# Designing a minibinder against a pyridoxamine 5'-phosphate oxidase family protein

The target is a pyridoxamine 5'-phosphate oxidase family protein from Terriglobia, possibly a single domain of it.

Target sequence: MRITSISQQECTELLQRVSIGRLACSLNDQPYVVPVAFSYEPDRLYFFSTFGKKIKWMRQNPKVCLQADEIGNRWNWISVIVTGTYSELNVPQYHTAQREHAREQLAAQCSEWWRIPLAETGDRSLVSSIETVFFRIDIKSMSGLRAVPEAEEAAKLDGVSKAALHPSD

Starting binder, 69 residues: SRERERQRERERIAERIVVRAILRAEAGDPFDPEEKGRIVAEAGREVLRRTGDERLTRRAVLFLIAFLF

Backbone model:
Amino acid sequence: MRITSISQQECTELLQRVSIGRLACSLNDQPYVVPVAFSYEPDRLYFFSTFGKKIKWMRQNPKVCLQADEIGNRWNWISVIVTGTYSELNVPQYHTAQREHAREQLAAQCSEWWRIPLAETGDRSLVSSIETVFFRIDIKSMSGLRAVPEAEEAAKLDGVSKAALHPSD
Amino acid sequence: SRERERQRERERIAERIVVRAILRAEAGDPFDPEEKGRIVAEAGREVLRRTGDERLTRRAVLFLIAFLF
């Protein structure tokens, strides 16, 4: 297994193709981390959530970290860490366009089923009763690592084995 | 096709279960992770029981965790 740092472009490519990460926040030196759904665009991550502990803490301390990864196996993975600042898109007079943009980004990247609370209030009256906090992270930095298999490990992943080449042991 | 219709039906079932779980969590204490955990686990068991679809169940549970916590 070979582990290397990856470029900023490789970091953004990962953030564009995955939609689940781990969001870390802190208050009074106490860390708190939970899984979150997100979407990426240059310099920004968008989120939605119900009101809960992470929202309460990020309102008091907006310094946050997000980790996302794509793990094929122990020899083949990518991990990205993002640091940034929480901004809440909750003031209707100022944030209507920003909330709609966040909704569109999340709907596009968090496909399939994540869209239930993001839907407009058209033909789903129960969804309209769900209170959602939209927020973003303004990205300060990104870094990442990649593992790739060596030749021996790659041969194991292809399912080619010594037994397949010599079936009658 | 009939298989596509069956898949859409499983998704509608899971969606109703997920929405109900969200509404239950919103009615409760927003800072009680044990209550939220019980709601999510119950919803996951119900999706699996009614659909038999492990992939759909995993997606439903991950969504609820990401949204509620």

The target site spans nonpolar strand residues (Ile20, Val34 to Ala37, Phe48), a helix bearing Trp113, Trp114 and Ile116, a loop from Thr50 to Gly52 followed by several lysines, and the stretch from Leu126 to Thr132. The binder meets it mainly with its first and third helices and the loop after the first.

All structures and binding effects here are computed, not measured. Each round mutates the best design so far, initially the starting binder.

## Round 1: leucine 23 to threonine, isoleucine 65 to tyrosine

Q: Is predicted binding preserved, improved, or reduced following these mutations?

A: Preserved. The binder's Leu23 only grazes target Leu126, Ser129 and Ile130, so Thr23, with no lasting contact, gives up little. On the third helix, Tyr65 rests against target Pro35 just as isoleucine does. The starting design stays.

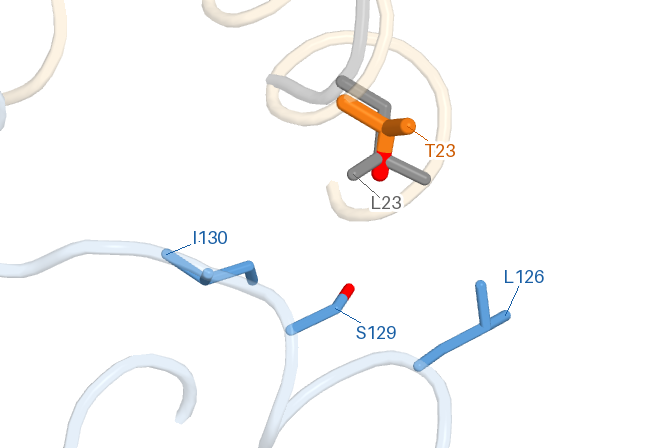
Leucine 23 to threonine near target Leu126, Ser129 and Ile130, with the old side chain gray, the new one orange and target residues blue. Here and below, any dashes link polar atoms that lie close in one sampled model; the description keeps to bonds found in a majority of the models.

## Round 2: glutamate 15 to leucine, arginine 59 to valine

Q: What's the computed effect of this pair on binding?

A: Neutral. The binder loses its salt bridges to target Arg124 and Glu112, but Leu15 lies against target Ile116 and Thr121, and Val59 still meets target Trp113. Nonpolar contact may make up for the lost charge pairs. Neither mutation is kept.

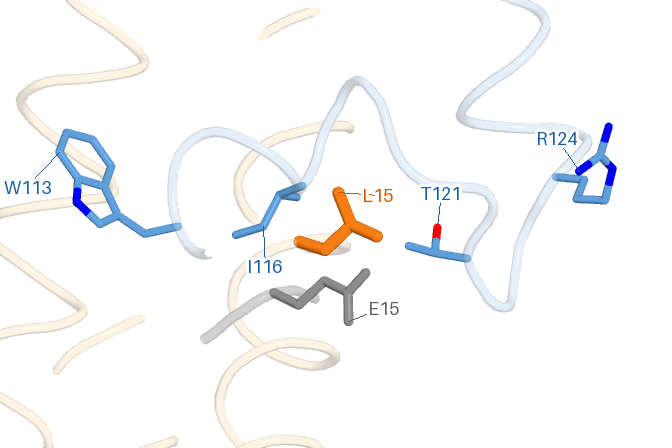
Glutamate 15 to leucine, with target Trp113, Ile116, Thr121 and Arg124.

## Round 3: phenylalanine 67 to tyrosine, leucine 68 to isoleucine

Q: What would you expect these mutations to do to binding strength, if anything?

A: Probably nothing. Binder Tyr67 keeps the ring against target Phe48, Ser49, Thr50 and Pro117, trading contact with Ile130 for a hydrogen bond to Thr132. Binder Ile68 loses a backbone hydrogen bond to target Thr50. The preserved ring may be what matters. Neither mutation is kept.

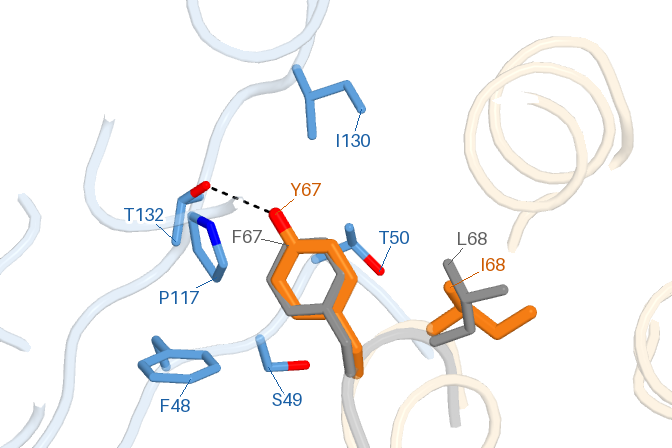
Phenylalanine 67 to tyrosine and leucine 68 to isoleucine, with target Phe48, Thr50 and Thr132.

## Round 4: valine 19 to methionine, arginine 59 to lysine

Q: What's this pair likely to do to modelled binding?

A: Likely nothing. Binder Met19 touches target Ile116 and Val127 in place of Leu126, exchanging one nonpolar surface for another. Binder Lys59 reproduces arginine's salt bridge to target Glu112 and its contact with Trp113. The starting design stays.

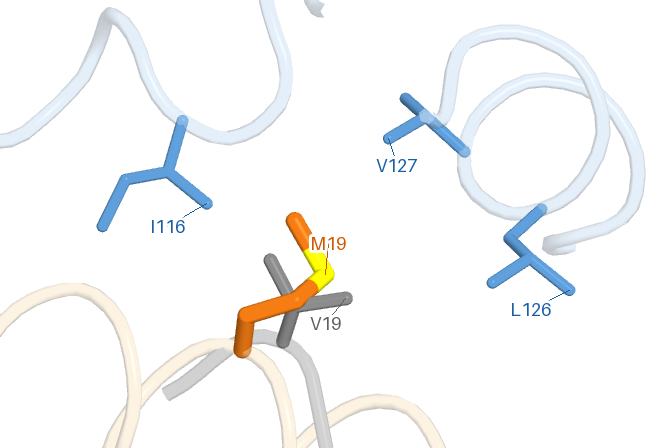
Valine 19 to methionine, with target Ile116, Leu126 and Val127.

## Round 5: phenylalanine 31 to valine, lysine 36 to phenylalanine

Q: Is predicted binding preserved, improved, or reduced after these mutations?

A: Reduced. Beforehand, Phe31 in the binder's loop covers target Phe51, Gly52 and Lys56, while Lys36 on its second helix only brushes the target. The variant cannot be placed reliably, so its contacts are unknown. Losing the ring is a plausible cause, but either mutation could be responsible. Both are dropped.

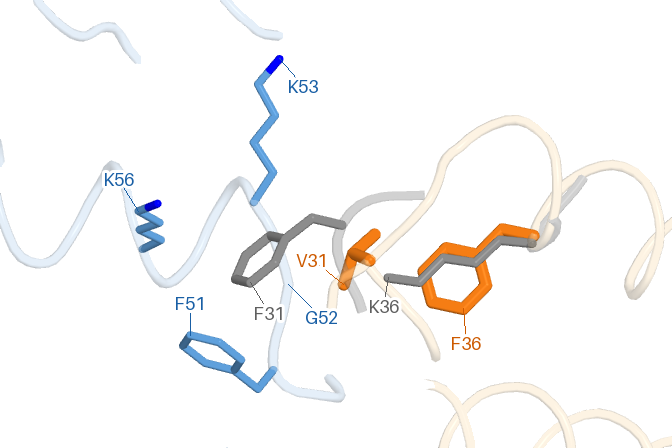
Phenylalanine 31 to valine and lysine 36 to phenylalanine, overlaid on the earlier pose beside target Phe51, Gly52, Lys53 and Lys56.

## Round 6: valine 19 to isoleucine, phenylalanine 69 to leucine

Q: What's the predicted effect on binding?

A: Positive. Binder Ile19 leans on target Ile116 and Arg124 instead of Leu126. At the binder's tail, Leu69 gives up contact with target Val34, and its backbone hydrogen bond moves from target Lys54 to Tyr32. Either a fuller side chain at 19 or a resettled tail could help. Both mutations carry forward.

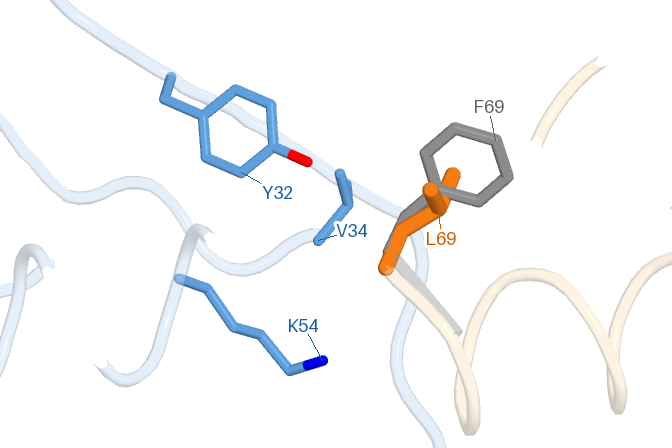
Phenylalanine 69 to leucine, with target Tyr32, Val34 and Lys54.

## Round 7: proline 30 to tyrosine, phenylalanine 63 to alanine

Q: What, if anything, would you expect this pair to do to binding?

A: Probably weaken it. Binder Phe63 sits against target Trp113 and Trp114, and binder Pro30 skims the target's Phe51 loop. The variant has no dependable pose to inspect. Alanine presumably leaves a gap beside the tryptophans, though replacing proline could also loosen the binder's loop. Both are dropped.

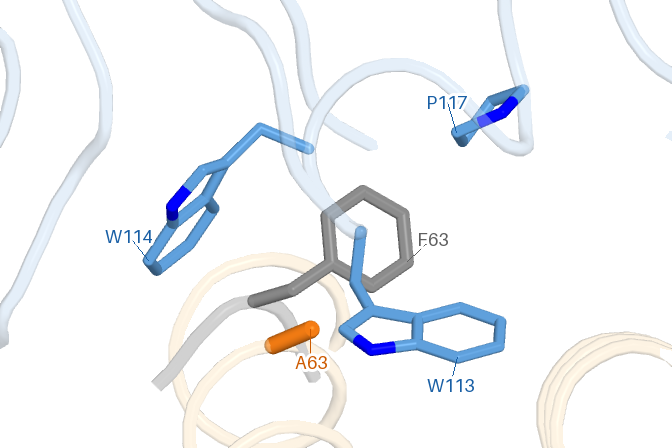
Phenylalanine 63 to alanine, with target Trp113, Trp114 and Pro117.

## Round 8: glutamate 15 to aspartate, phenylalanine 67 to glutamine

Q: What are these mutations likely to do to computed binding?

A: Likely diminish it. Binder Gln67 hydrogen bonds to the backbone of target Phe48 and Thr50 but lacks the ring's contacts with Trp114 and Pro117. Binder Asp15 pairs with target Arg115 instead of Arg124, and the binder shifts. The new polar bonds may not repay the lost aromatic packing. Neither mutation is kept.

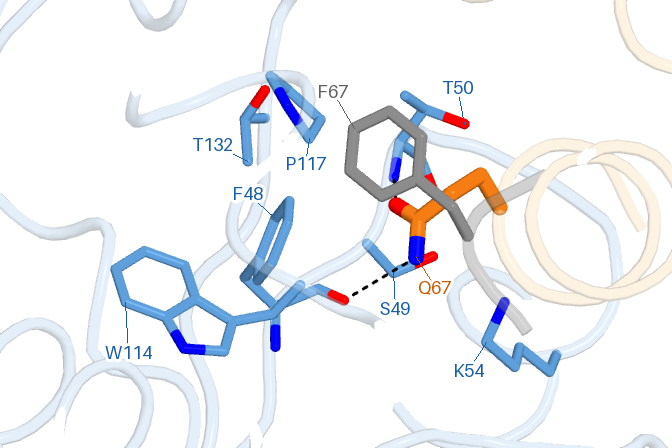
Phenylalanine 67 to glutamine, with target Phe48, Thr50, Trp114 and Pro117.

## Round 9: isoleucine 19 to leucine, alanine 66 to leucine

Q: Is modelled binding preserved, improved, or reduced following this pair?

A: Preserved. On the binder's third helix, Leu66 keeps target Val36 and gains Ile20 and Pro35, but leaves Trp114. Binder Leu19 moves to target Leu126 and Ile130. The binder also shifts and loses some contact with target Trp113, so gains and losses may cancel. The round 6 design stays.

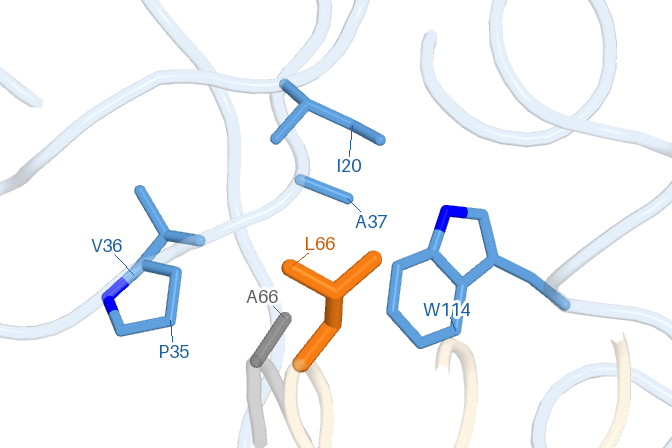
Alanine 66 to leucine, with target Ile20, Pro35, Val36 and Trp114.

## Round 10: glutamate 26 to glutamine, alanine 66 to methionine

Q: What's the modelled effect on binding?

A: Positive. Binder Met66 retains alanine's contacts with target Val36 and Trp114 while adding Ile20, Pro35 and Ala37, its flexible chain apparently spanning the patch. Binder Gln26 stays against target Ile130 and hydrogen bonds to the backbone of Ser129 and Glu131; an amide can donate hydrogen bonds that a charged glutamate cannot. Either mutation may drive the gain, and both carry forward.

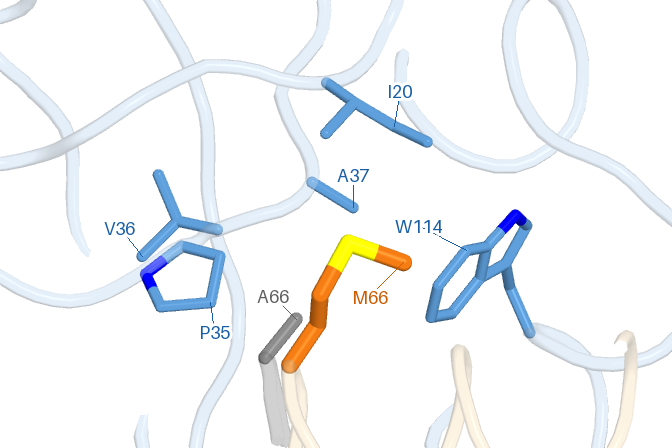
Alanine 66 to methionine, with target Ile20, Pro35, Val36, Ala37 and Trp114.

## Round 11: isoleucine 19 to alanine, leucine 23 to phenylalanine

Q: What would you expect these mutations to do to binding strength?

A: Probably weaken it. Binder Ala19 hardly reaches target Ile116 and Leu126, where isoleucine fits closely. Binder Phe23 swaps target Ile130 for Leu126, and binder Gln26 loses its bond to target Ser129. Bulk at 23 seems a poor substitute for bulk at 19. Both are dropped.

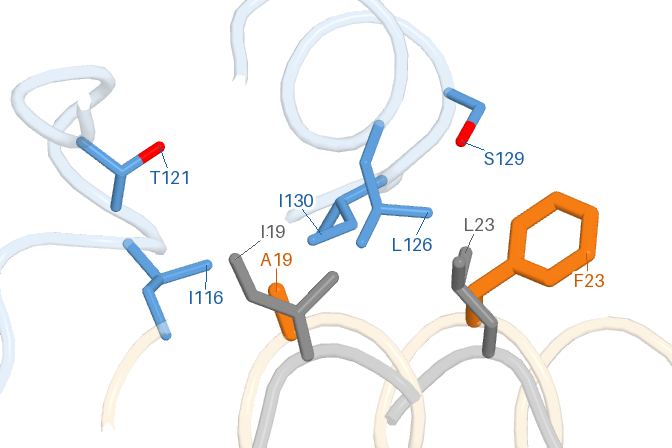
Isoleucine 19 to alanine and leucine 23 to phenylalanine, with target Ile116, Leu126, Ser129 and Ile130.

## Round 12: phenylalanine 63 to valine, leucine 69 to aspartate

Q: What's this pair likely to do to predicted binding?

A: Likely diminish it. Binder Phe63 touches target Phe48, Trp113, Trp114 and Pro117, whereas valine reaches only Trp113. Binder Asp69 loses the tail's backbone hydrogen bonds to target Tyr32 and Lys54 and gains no salt bridge. As in round 7, the missing ring is a suspect, though never tested alone. Neither mutation is kept.

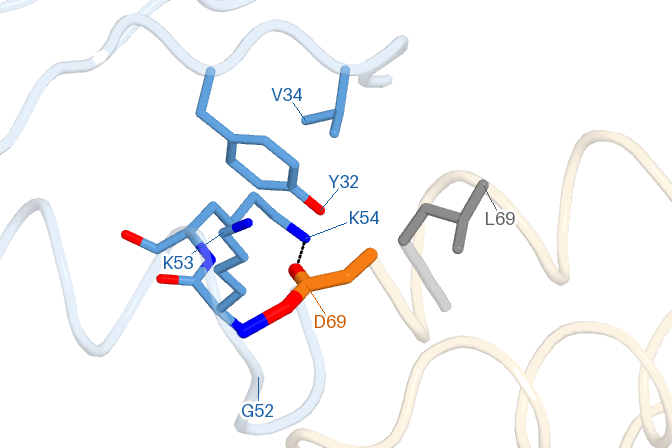
Leucine 69 to aspartate, with target Tyr32, Val34, Lys53 and Lys54.

## Round 13: methionine 66 to glutamine, leucine 68 to valine

Q: Is computed binding preserved, improved, or reduced after these mutations?

A: Reduced. Binder Gln66 keeps target Val36 and Ala37 but loses Ile20, Pro35 and Trp114. Glutamine is about as long as methionine, which suggests this patch prefers nonpolar chemistry. Binder Val68 may contribute too, keeping its backbone bond to target Thr50 but not the packing. Both are dropped.

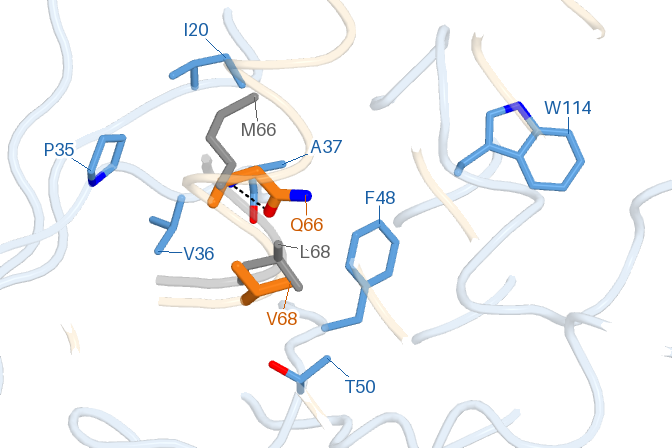
Methionine 66 to glutamine and leucine 68 to valine, with target Ile20, Val36, Thr50 and Trp114.

## Round 14: alanine 14 to valine, glutamine 26 to histidine

Q: Briefly, what's the predicted effect on binding?

A: Strongly negative. Binder His26 still touches target Ile130 but lacks glutamine's bonds to the target backbone. Binder Val14 loses alanine's contact with target Trp113, and binder Ile19 parts from target Ile116 and Leu126. The first helix seems to lose its seating, through either mutation or both. Neither is kept.

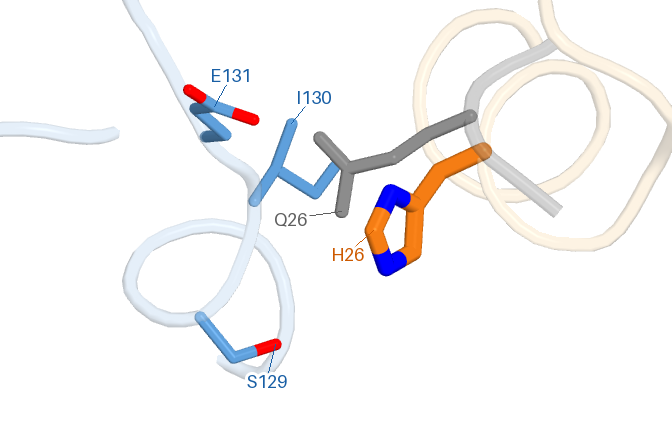
Glutamine 26 to histidine, with target Ser129, Ile130 and Glu131.

## Round 15: glutamine 26 to tyrosine, leucine 68 to asparagine

Q: What would you expect this pair to do to binding, if anything?

A: Probably weaken it greatly. Binder Tyr26 keeps a hydrogen bond to the backbone of target Glu131 but not Ser129. Binder Asn68 hydrogen bonds to target Thr50 without leucine's packing. Together with round 14, this suggests that rings fit poorly at 26, although Asn68 may share the cost. Both are dropped.

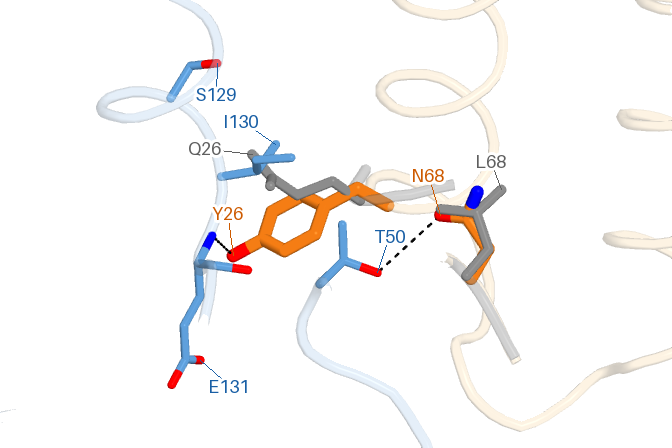
Glutamine 26 to tyrosine and leucine 68 to asparagine, with target Thr50, Ser129, Ile130 and Glu131.

## Round 16: phenylalanine 31 to aspartate, leucine 62 to isoleucine

Q: What are these mutations likely to do to modelled binding?

A: Likely diminish it. Binder Asp31 forms a salt bridge with target Lys56 but forfeits the ring's broad contact with Phe51, Gly52 and Lys53. Binder position 62 has little contact before or after, so the lost ring is the likelier cause, consistent with round 5. Neither mutation is kept.

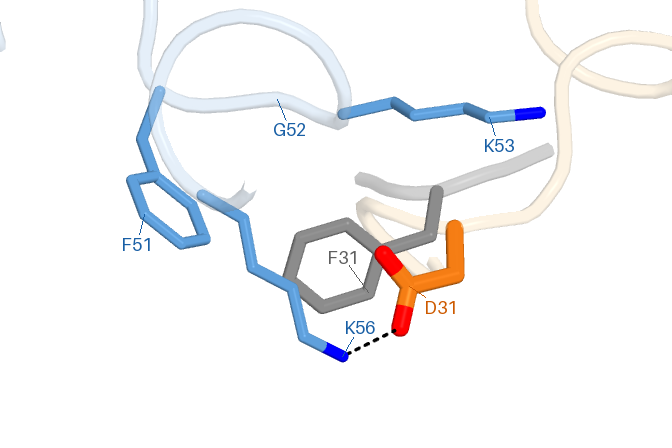
Phenylalanine 31 to aspartate, with target Phe51, Gly52, Lys53 and Lys56.

## Round 17: valine 40 to isoleucine, leucine 68 to isoleucine

Q: Is predicted binding preserved, improved, or reduced following this pair?

A: Preserved. Position 40, on the binder's second helix, makes no lasting contact either way. Binder Ile68 loses the backbone bond to target Thr50 and merely brushes that residue. As in round 3, this bond appears dispensable. The round 10 design stays.

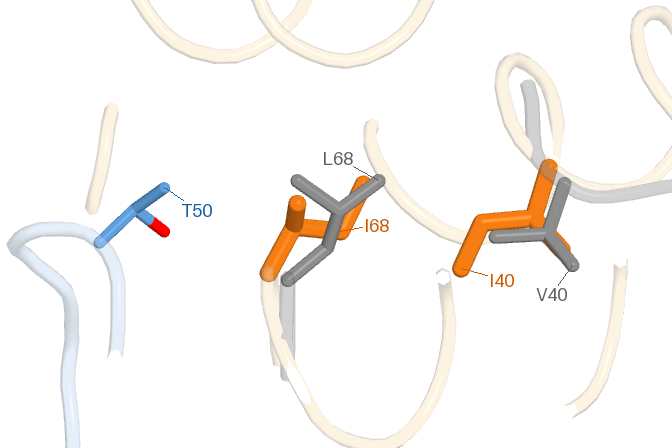
Leucine 68 to isoleucine and valine 40 to isoleucine, with target Thr50.

## Round 18: proline 33 to asparagine, arginine 55 to glutamate

Q: What's the computed effect on binding?

A: Positive. On the binder's second helix, Asn33 hydrogen bonds to target Tyr32, where proline makes no stable contact. The binder's tail meanwhile loses backbone bonds to target Thr50 and Lys54. The new bond may explain the gain; binder position 55 has no lasting contact before or after, so contacts cannot show what it adds. Both mutations are kept.

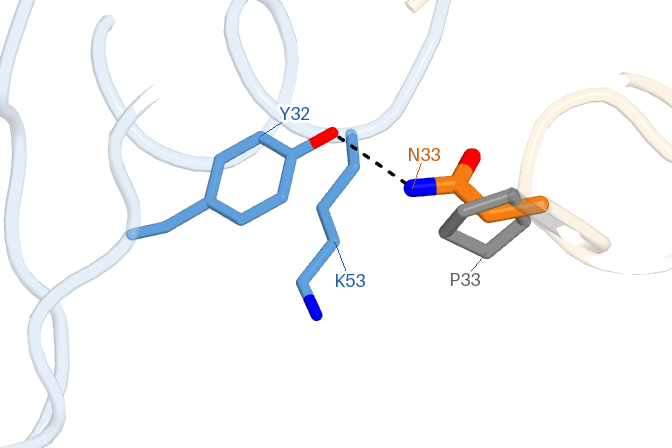
Proline 33 to asparagine, with target Tyr32 and Lys53.

## What this target wants from a binder

The round 18 design is the best overall, predicted to bind far better than the start. It carries Ile19, Gln26, Asn33, Glu55, Met66 and Leu69.

Final sequence: SRERERQRERERIAERIVIRAILRAQAGDPFDNEEKGRIVAEAGREVLRRTGDEELTRRAVLFLIMFLL

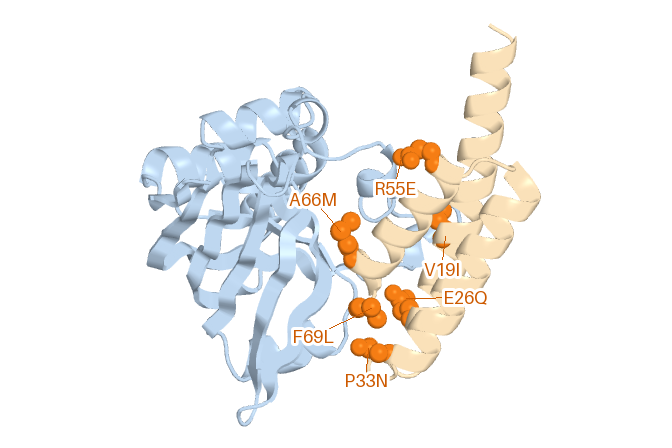
The final complex, with the target pale blue, the binder pale orange and side chains that differ from the start as orange spheres.

Because mutations come in pairs, each preference is an inference. The predictions favor aromatic rings at binder positions 31, 63 and 67, facing the target's Phe51 loop, its Trp113 and Trp114, and its Phe48 to Thr50 stretch respectively. At 67, tyrosine serves about as well as phenylalanine.

They also favor a long, flexible, nonpolar side chain such as methionine at binder position 66, and a sizeable nonpolar one such as isoleucine at 19. Amides suit the polar spots: binder Gln26 against the backbone of target Ser129 and Glu131, and binder Asn33 beside target Tyr32. Salt bridges from binder positions 15 and 59 look optional.

Within the binder, the predictions argue against small or polar replacements for the aromatic rings, glutamine at 66, alanine at 19 and, most strongly, a ring at 26.